Researcher: The target is a glyoxalase from Sphingobium. What is its binding site like?

Modeller: A largely nonpolar patch of helix and strand, bordered by charged loops. Every structure and binding effect here is computed, and none has been measured.

Researcher: The target sequence is: MTLLTFGQPDDGIIQMAYTVPDLDAAMQSFTADLHVGPWFVFRQLSGPNPLYRGARSHARNDIALGFAGHMQIELIQPLDDKPSVYQETIAVNGHGFHHFGVATRTFDRACAAHSAKGYDLAFTDAVEGVGRIAYFDTRGVLPGMLELIEASSELEALFGMIHAASVDWDGRCPVREIPSGDRI

The starting design, a 71-residue helical minibinder, is: SKKEKERKKAKKLLKRIEDEINETIKKGGDKYKLPAAVLRLWLEITKYKNADPEVIERAKELLAEAEKLAK

Folding the sequences together gives this model.
Amino acid sequence: MTLLTFGQPDDGIIQMAYTVPDLDAAMQSFTADLHVGPWFVFRQLSGPNPLYRGARSHARNDIALGFAGHMQIELIQPLDDKPSVYQETIAVNGHGFHHFGVATRTFDRACAAHSAKGYDLAFTDAVEGVGRIAYFDTRGVLPGMLELIEASSELEALFGMIHAASVDWDGRCPVREIPSGDRI
Amino acid sequence: SKKEKERKKAKKLLKRIEDEINETIKKGGDKYKLPAAVLRLWLEITKYKNADPEVIERAKELLAEAEKLAK
Repeated sequence: MTLLTFGQPDDGIIQMAYTVPDLDAAMQSFTADLHVGPWFVFRQLSGPNPLYRGARSHARNDIALGFAGHMQIELIQPLDDKPSVYQETIAVNGHGFHHFGVATRTFDRACAAHSAKGYDLAFTDAVEGVGRIAYFDTRGVLPGMLELIEASSELEALFGMIHAASVDWDGRCPVREIPSGDRI
Repeated sequence: SKKEKERKKAKKLLKRIEDEINETIKKGGDKYKLPAAVLRLWLEITKYKNADPEVIERAKELLAEAEKLAK
């Protein structure tokens, strides 16, 4: 088994993701009760070409990433009611578990394999300069959707840094906001 | 040219990363916020496909260093 630089298997599950109504409250509860942290927070995250079931998405979300050991926990707060892969599951089941994340160095091959299995491609986007993402609607077989995450060297550096922050974490500064200003 | 503008922007961002780290060390800044501050700048650098390879590699090294300093 080949490991990524943050200690997770290539092509294996590395993330569990949840939609939440209040991101700050959810981070506080996961830290206090489940000892997950620190959290790296990306406010109003959107990539360059978000496509929800083939149509451009205008939905905005806040996202927090933290590690529980080697498992990444993603918390997602939708900021509006616009159609999205998150709002569609909230409409059916309310807030809660949304998807498994799998990081892969063979992104195009993995996408083709899931399409060949007949899973609908529910959402695609990218983290500019880092890598692509694709959500497949696996809910007929799994208790959630499946996100494929392109494991570029940049993704490994990003997730590796967040994971390393969780190792022997002393509990200080549990919420680490990524600055979102335009002044770069 | 556009390529040269990207090279200059990436070098300027690398300098800002170095300044963030050095300021935190010298002035006793909040070390726990350093990784997030550096990560933002690093994410901007990764968008410049025409950046010099040495700038990209150095920025990645500094991202890892920022995390180590926050330990």

How do they meet?

Modeller: Binder helix 2 lies across target F40, F42, L158, M161 and I178. Helix 3 runs beside the target helix carrying M161, and helix 1 reaches the target's tail. Each variant is compared with the reference, the best design so far, and only helpful swaps carry forward.

Researcher: What do E44W and K47M do together?

Modeller: They are predicted to be very harmful. Binder E44 rests against target I184, and K47 against target E128; the variant has no reliable placement. Added bulk or lost charge could be responsible, but the swaps can't be separated.

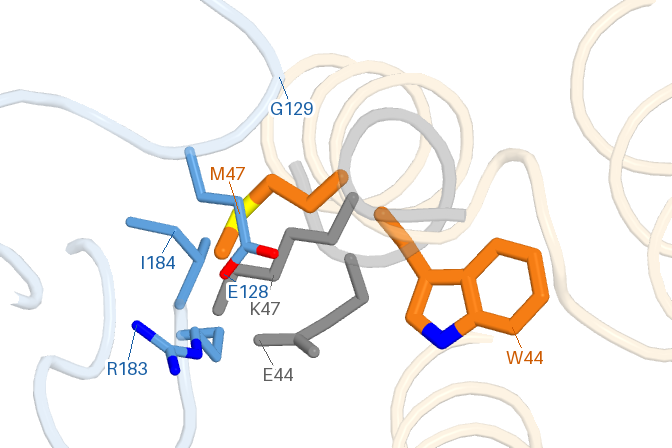
E44W and K47M near target I184 and E128, with old side chains gray, new ones orange and target residues blue. Throughout, dashed lines are the polar contacts of just the one model drawn; the discussion ignores those that don't recur across predictions.

Researcher: And L39R?

Modeller: The prediction is that it's very harmful. The leucine nestles among target F42, L158, M161 and I178, and with arginine no dependable complex emerges. That greasy hollow probably can't accommodate a long, charged side chain.

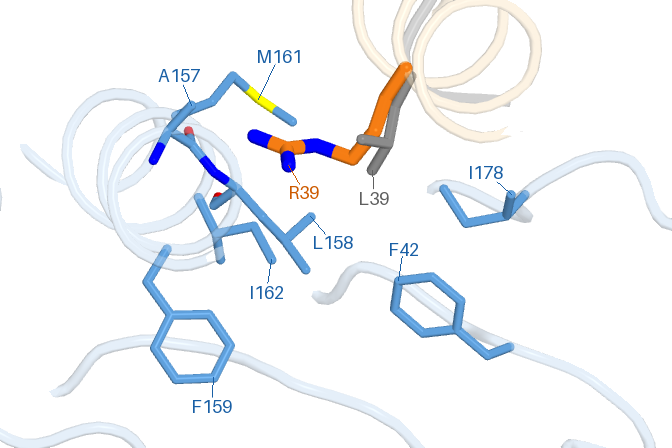
L39R overlaid on the reference pose, near target F42, L158, M161 and I178.

Researcher: How does E67M fare?

Modeller: It is predicted to be strongly harmful. Methionine still touches target M161, A164 and A165, but cannot make glutamate's hydrogen bond to the A165 backbone. Nonpolar contact alone seems insufficient here.

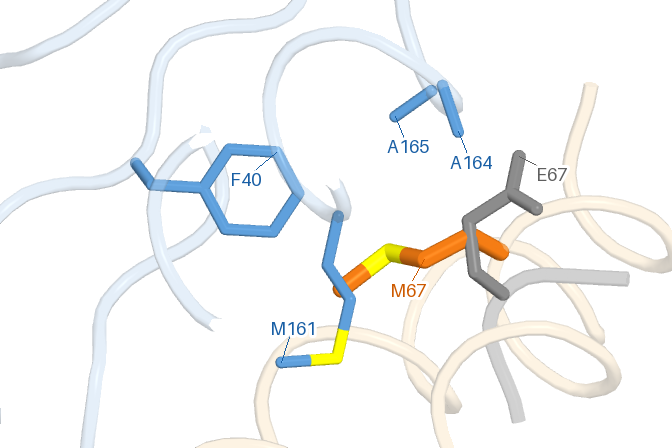
E67M beside target M161, A164 and A165.

Researcher: What about R16G with L39R?

Modeller: Very harmful, by prediction. Binder R16 hydrogen-bonds to the target's R183 backbone, which a glycine has no side chain to reach, and the docking becomes uncertain. L39R is already damaging alone, so this says little about glycine.

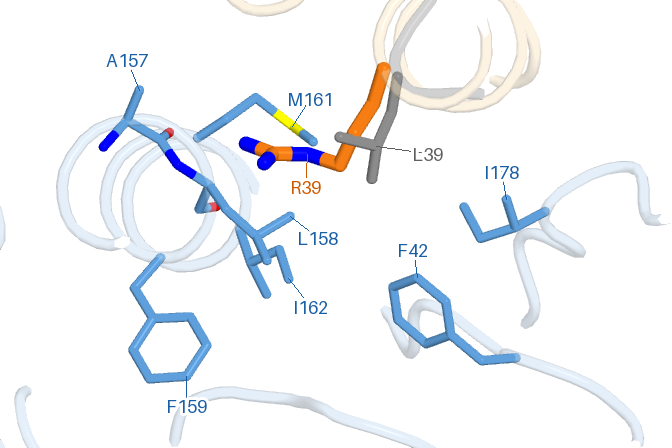
L39R overlaid on the reference pose, among target F42, L158, M161 and I178.

Researcher: K47R with E67D?

Modeller: That pair is predicted to be severely harmful. The contacts with target E128 and the M161 helix give way to an unresolved arrangement. Both charges are preserved, so reach or shape may matter at one position or both.

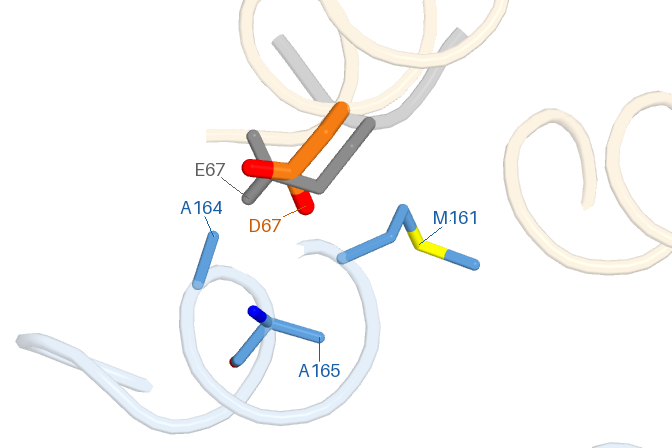
E67D near target M161, A164 and A165.

Researcher: What happens with A36N and T46N?

Modeller: A very harmful result is predicted. Binder A36 fits against target R176 and I178, and T46 against G129 and E154. The variant can't be placed with confidence; perhaps a polar amide suits one or both close fits poorly.

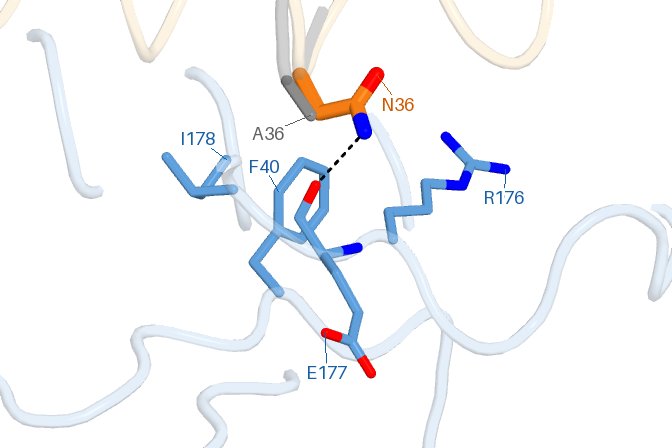
A36N near target F40, R176 and I178.

Researcher: And L41F with E67Q?

Modeller: Together they are predicted to be highly harmful. Binder L41 only grazes target I184, while E67 lies along the M161 helix. The binding mode becomes uncertain, and either the added ring or the lost charge might be why.

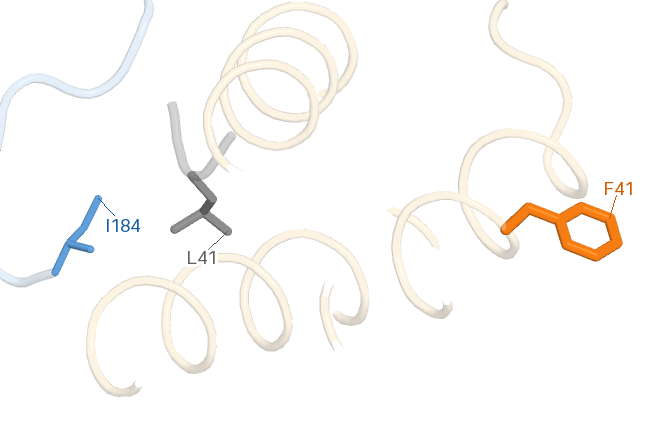
L41F overlaid on the reference pose, beside target I184.

Researcher: What does L63A do?

Modeller: It is expected to be very harmful. Alanine still reaches target M161, and helix 2 gains contacts with target F40, M161 and G129. However, binder Y32 loses its hydrogen bond to target D170, P35 leaves target F40, and E67 leaves M161. Leucine's bulk may brace the wider interface.

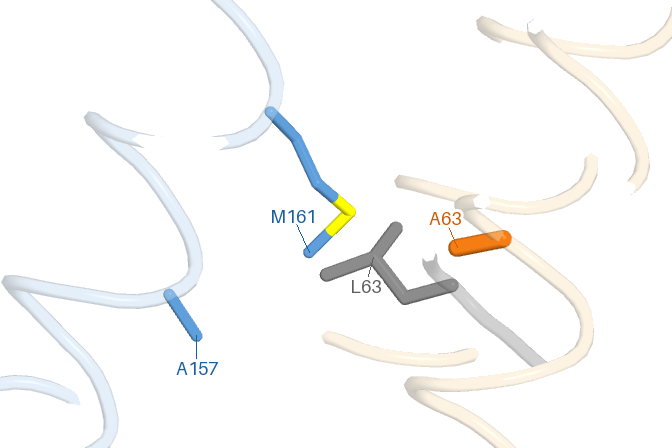
L63A beside target A157 and M161.

Researcher: How about L41K?

Modeller: Predicted to be very harmful, with no trustworthy docking. Leucine's slight brush with target I184 doesn't explain that; it may instead support the binder's own fold.

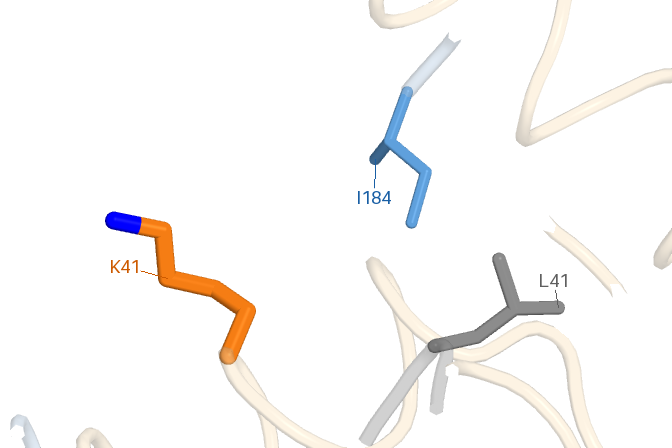
L41K overlaid on the reference pose, near target I184.

Researcher: And R16I?

Modeller: This swap is predicted to be strongly harmful. Isoleucine cannot replace arginine's hydrogen bond to the target R183 backbone, and no clear complex forms in the model. A long polar side chain may help secure helix 1.

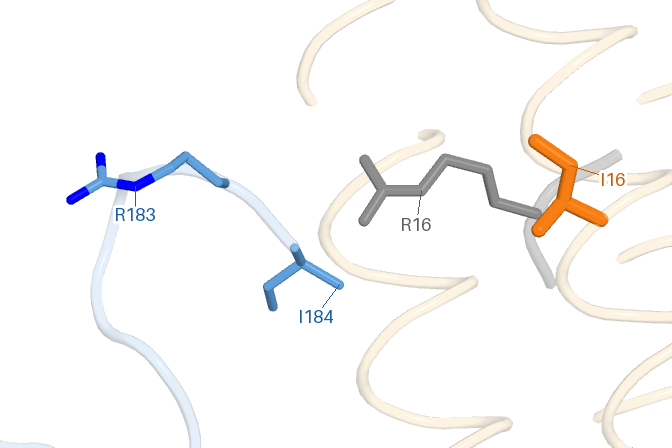
R16I near target R183 and I184.

Researcher: What if R16I comes with A36V?

Modeller: The expected effect is again very harmful, and the placement stays doubtful. Valine adds bulk where alanine meets target R176 and I178, but R16I alone could account for the result.

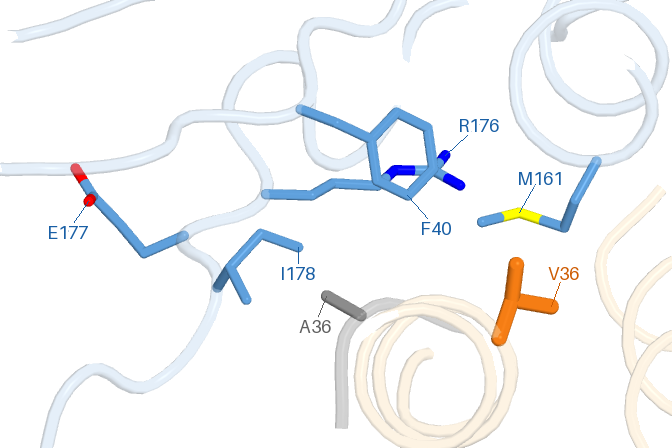
A36V overlaid on the reference pose, near target F40, R176 and I178.

Researcher: What does T46V do?

Modeller: It is predicted to be plainly helpful, and becomes the reference. Valine keeps threonine's contacts with target G129 and E154, and binder W42 now also reaches target V130. Exchanging a hydroxyl for a methyl preserves the branched shape, and probably suits a partly buried spot.

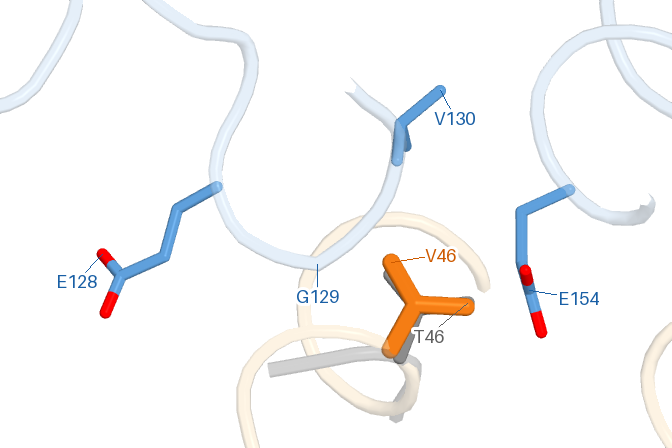
T46V among target G129, V130 and E154.

Researcher: And Y32L with V46P?

Modeller: The combination is predicted to be very harmful. Binder Y32 lies against target R172 and C173, here hydrogen-bonding to R172, and V46 meets G129 and E154. The variant finds no convincing position. Leucine lacks tyrosine's ring and hydroxyl, and proline could kink helix 2, so either may be to blame.

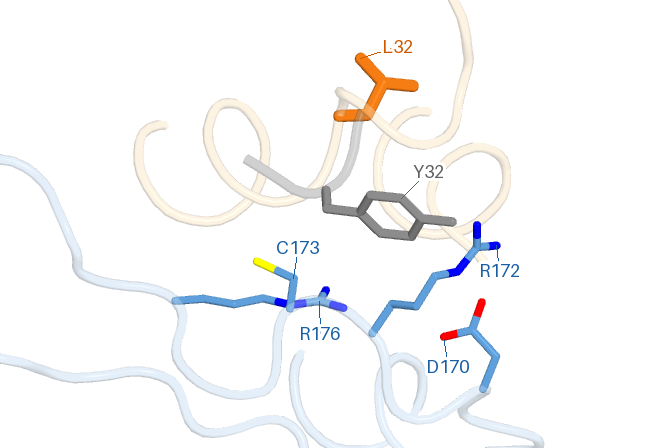
Y32L overlaid on the reference pose, near target D170, R172 and C173.

Researcher: How does P35A fare?

Modeller: It is modelled as highly harmful. Proline sits against target F40, whereas alanine only skims target M161. The binder moves, parting Y32 from target R172 and A36 from target R176, and breaking R40's hydrogen bond to the target G181 backbone. Proline's rigid ring may set how helix 2 sits.

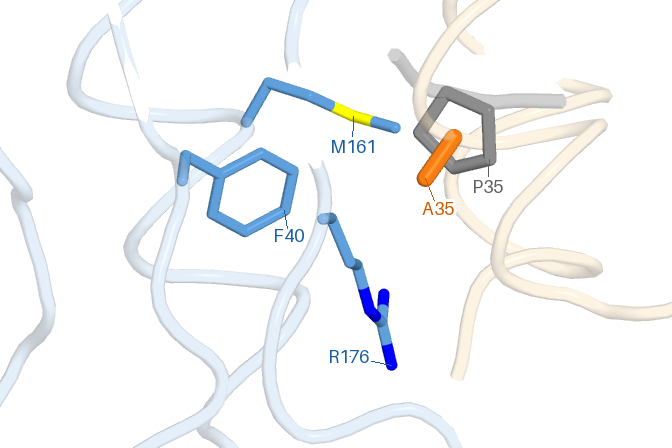
P35A near target F40, M161 and R176.

Researcher: What about L39A with W42F?

Modeller: They are predicted to be clearly helpful, and both join T46V in the reference. Binder position 39 gives up target F42, L158 and M161, keeping I178. Position 42 gives up target V130, A157 and L158, keeping E154. Binder P35 trades target F40 for M161, A36 gains F40, and R40 loses target I178 and the G181 hydrogen bond. Smaller side chains may let helix 2 settle differently, though the contacts don't readily explain the gain and neither swap can be credited alone.

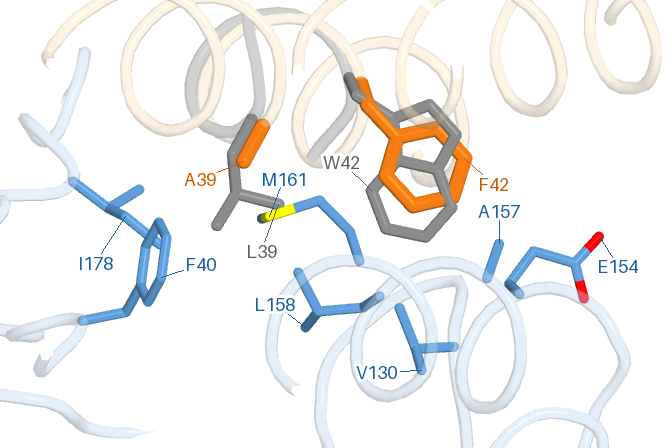
L39A and W42F near target E154, L158, M161 and I178.

Researcher: And E67S with K71F?

Modeller: Very harmful is the prediction. Binder E67 touches target M161, A164 and A165, now without its hydrogen bond, while K71 hydrogen-bonds to the target backbone at A164 and V167. The variant's docking is unreliable. Serine is short and phenylalanine's ring can't donate those bonds, so either could loosen this end.

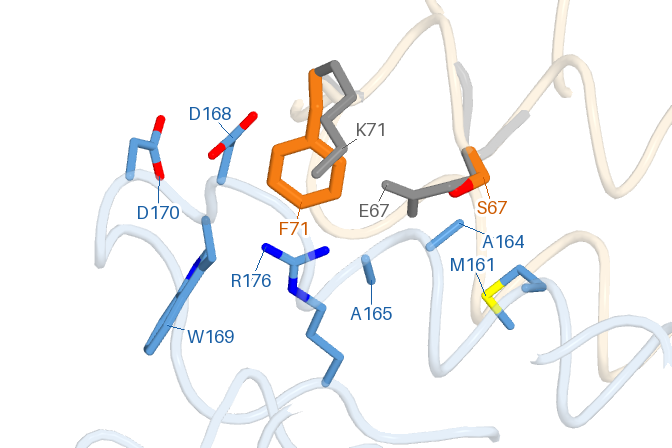
E67S and K71F overlaid on the reference pose, near target M161, A164 and A165.

Researcher: What does Y32P do?

Modeller: It is predicted to be severely harmful. Tyrosine hydrogen-bonds to target D170 and touches R172, C173 and R176; proline keeps only C173. The binder repositions: A39, F42 and L43 pick up target M161, A157 and L158 respectively, but P35 loses M161, A36 loses target F40, and F42 loses target E154. Tyrosine probably anchors this edge.

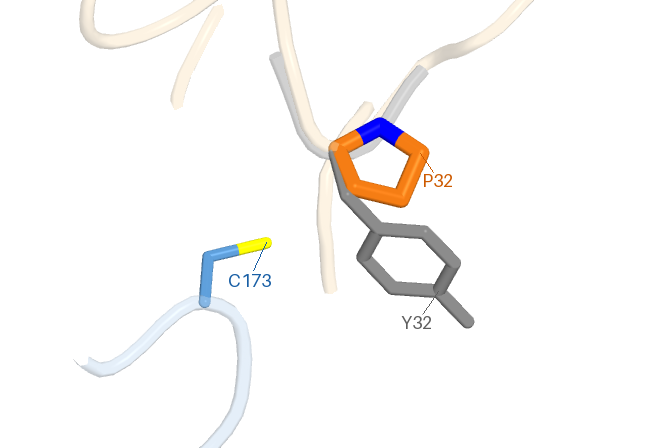
Y32P beside target C173, with the old binder overlaid on the new pose.

Researcher: Which design is best overall?

Modeller: The one carrying L39A, W42F and T46V, predicted to be far better than the start, with a confidently modelled interface: SKKEKERKKAKKLLKRIEDEINETIKKGGDKYKLPAAVARLFLEIVKYKNADPEVIERAKELLAEAEKLAK

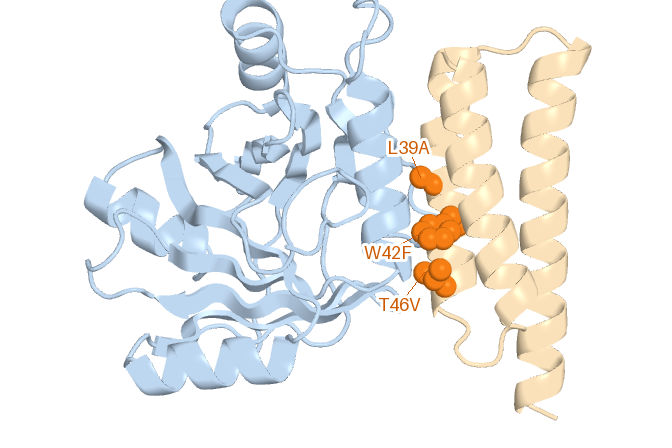
The final complex, with the target pale blue, the binder pale orange and the changed side chains as orange spheres.

Researcher: So what does this target want from a binder?

Modeller: The predictions favor a compact, nonpolar face on helix 2: P35 against target M161, A36 against target F40 and R176, A39 with F42 facing target I178 and E154, and V46 by target G129. On helix 3, they favor leucine's bulk at 63 against M161, and glutamate at 67 alongside it.

At the edges, they favor Y32's ring and hydroxyl at the target's D170 loop. K47 by target E128 and K71 at the target backbone also remain, though neither is changed alone.

They disfavor arginine at 39, alanine at 35 or 63, proline at 32 and methionine at 67. R16 and L41 are worth keeping too, despite lying outside the final interface. More contact is not automatically better here; modest side chains that fit seem to matter more.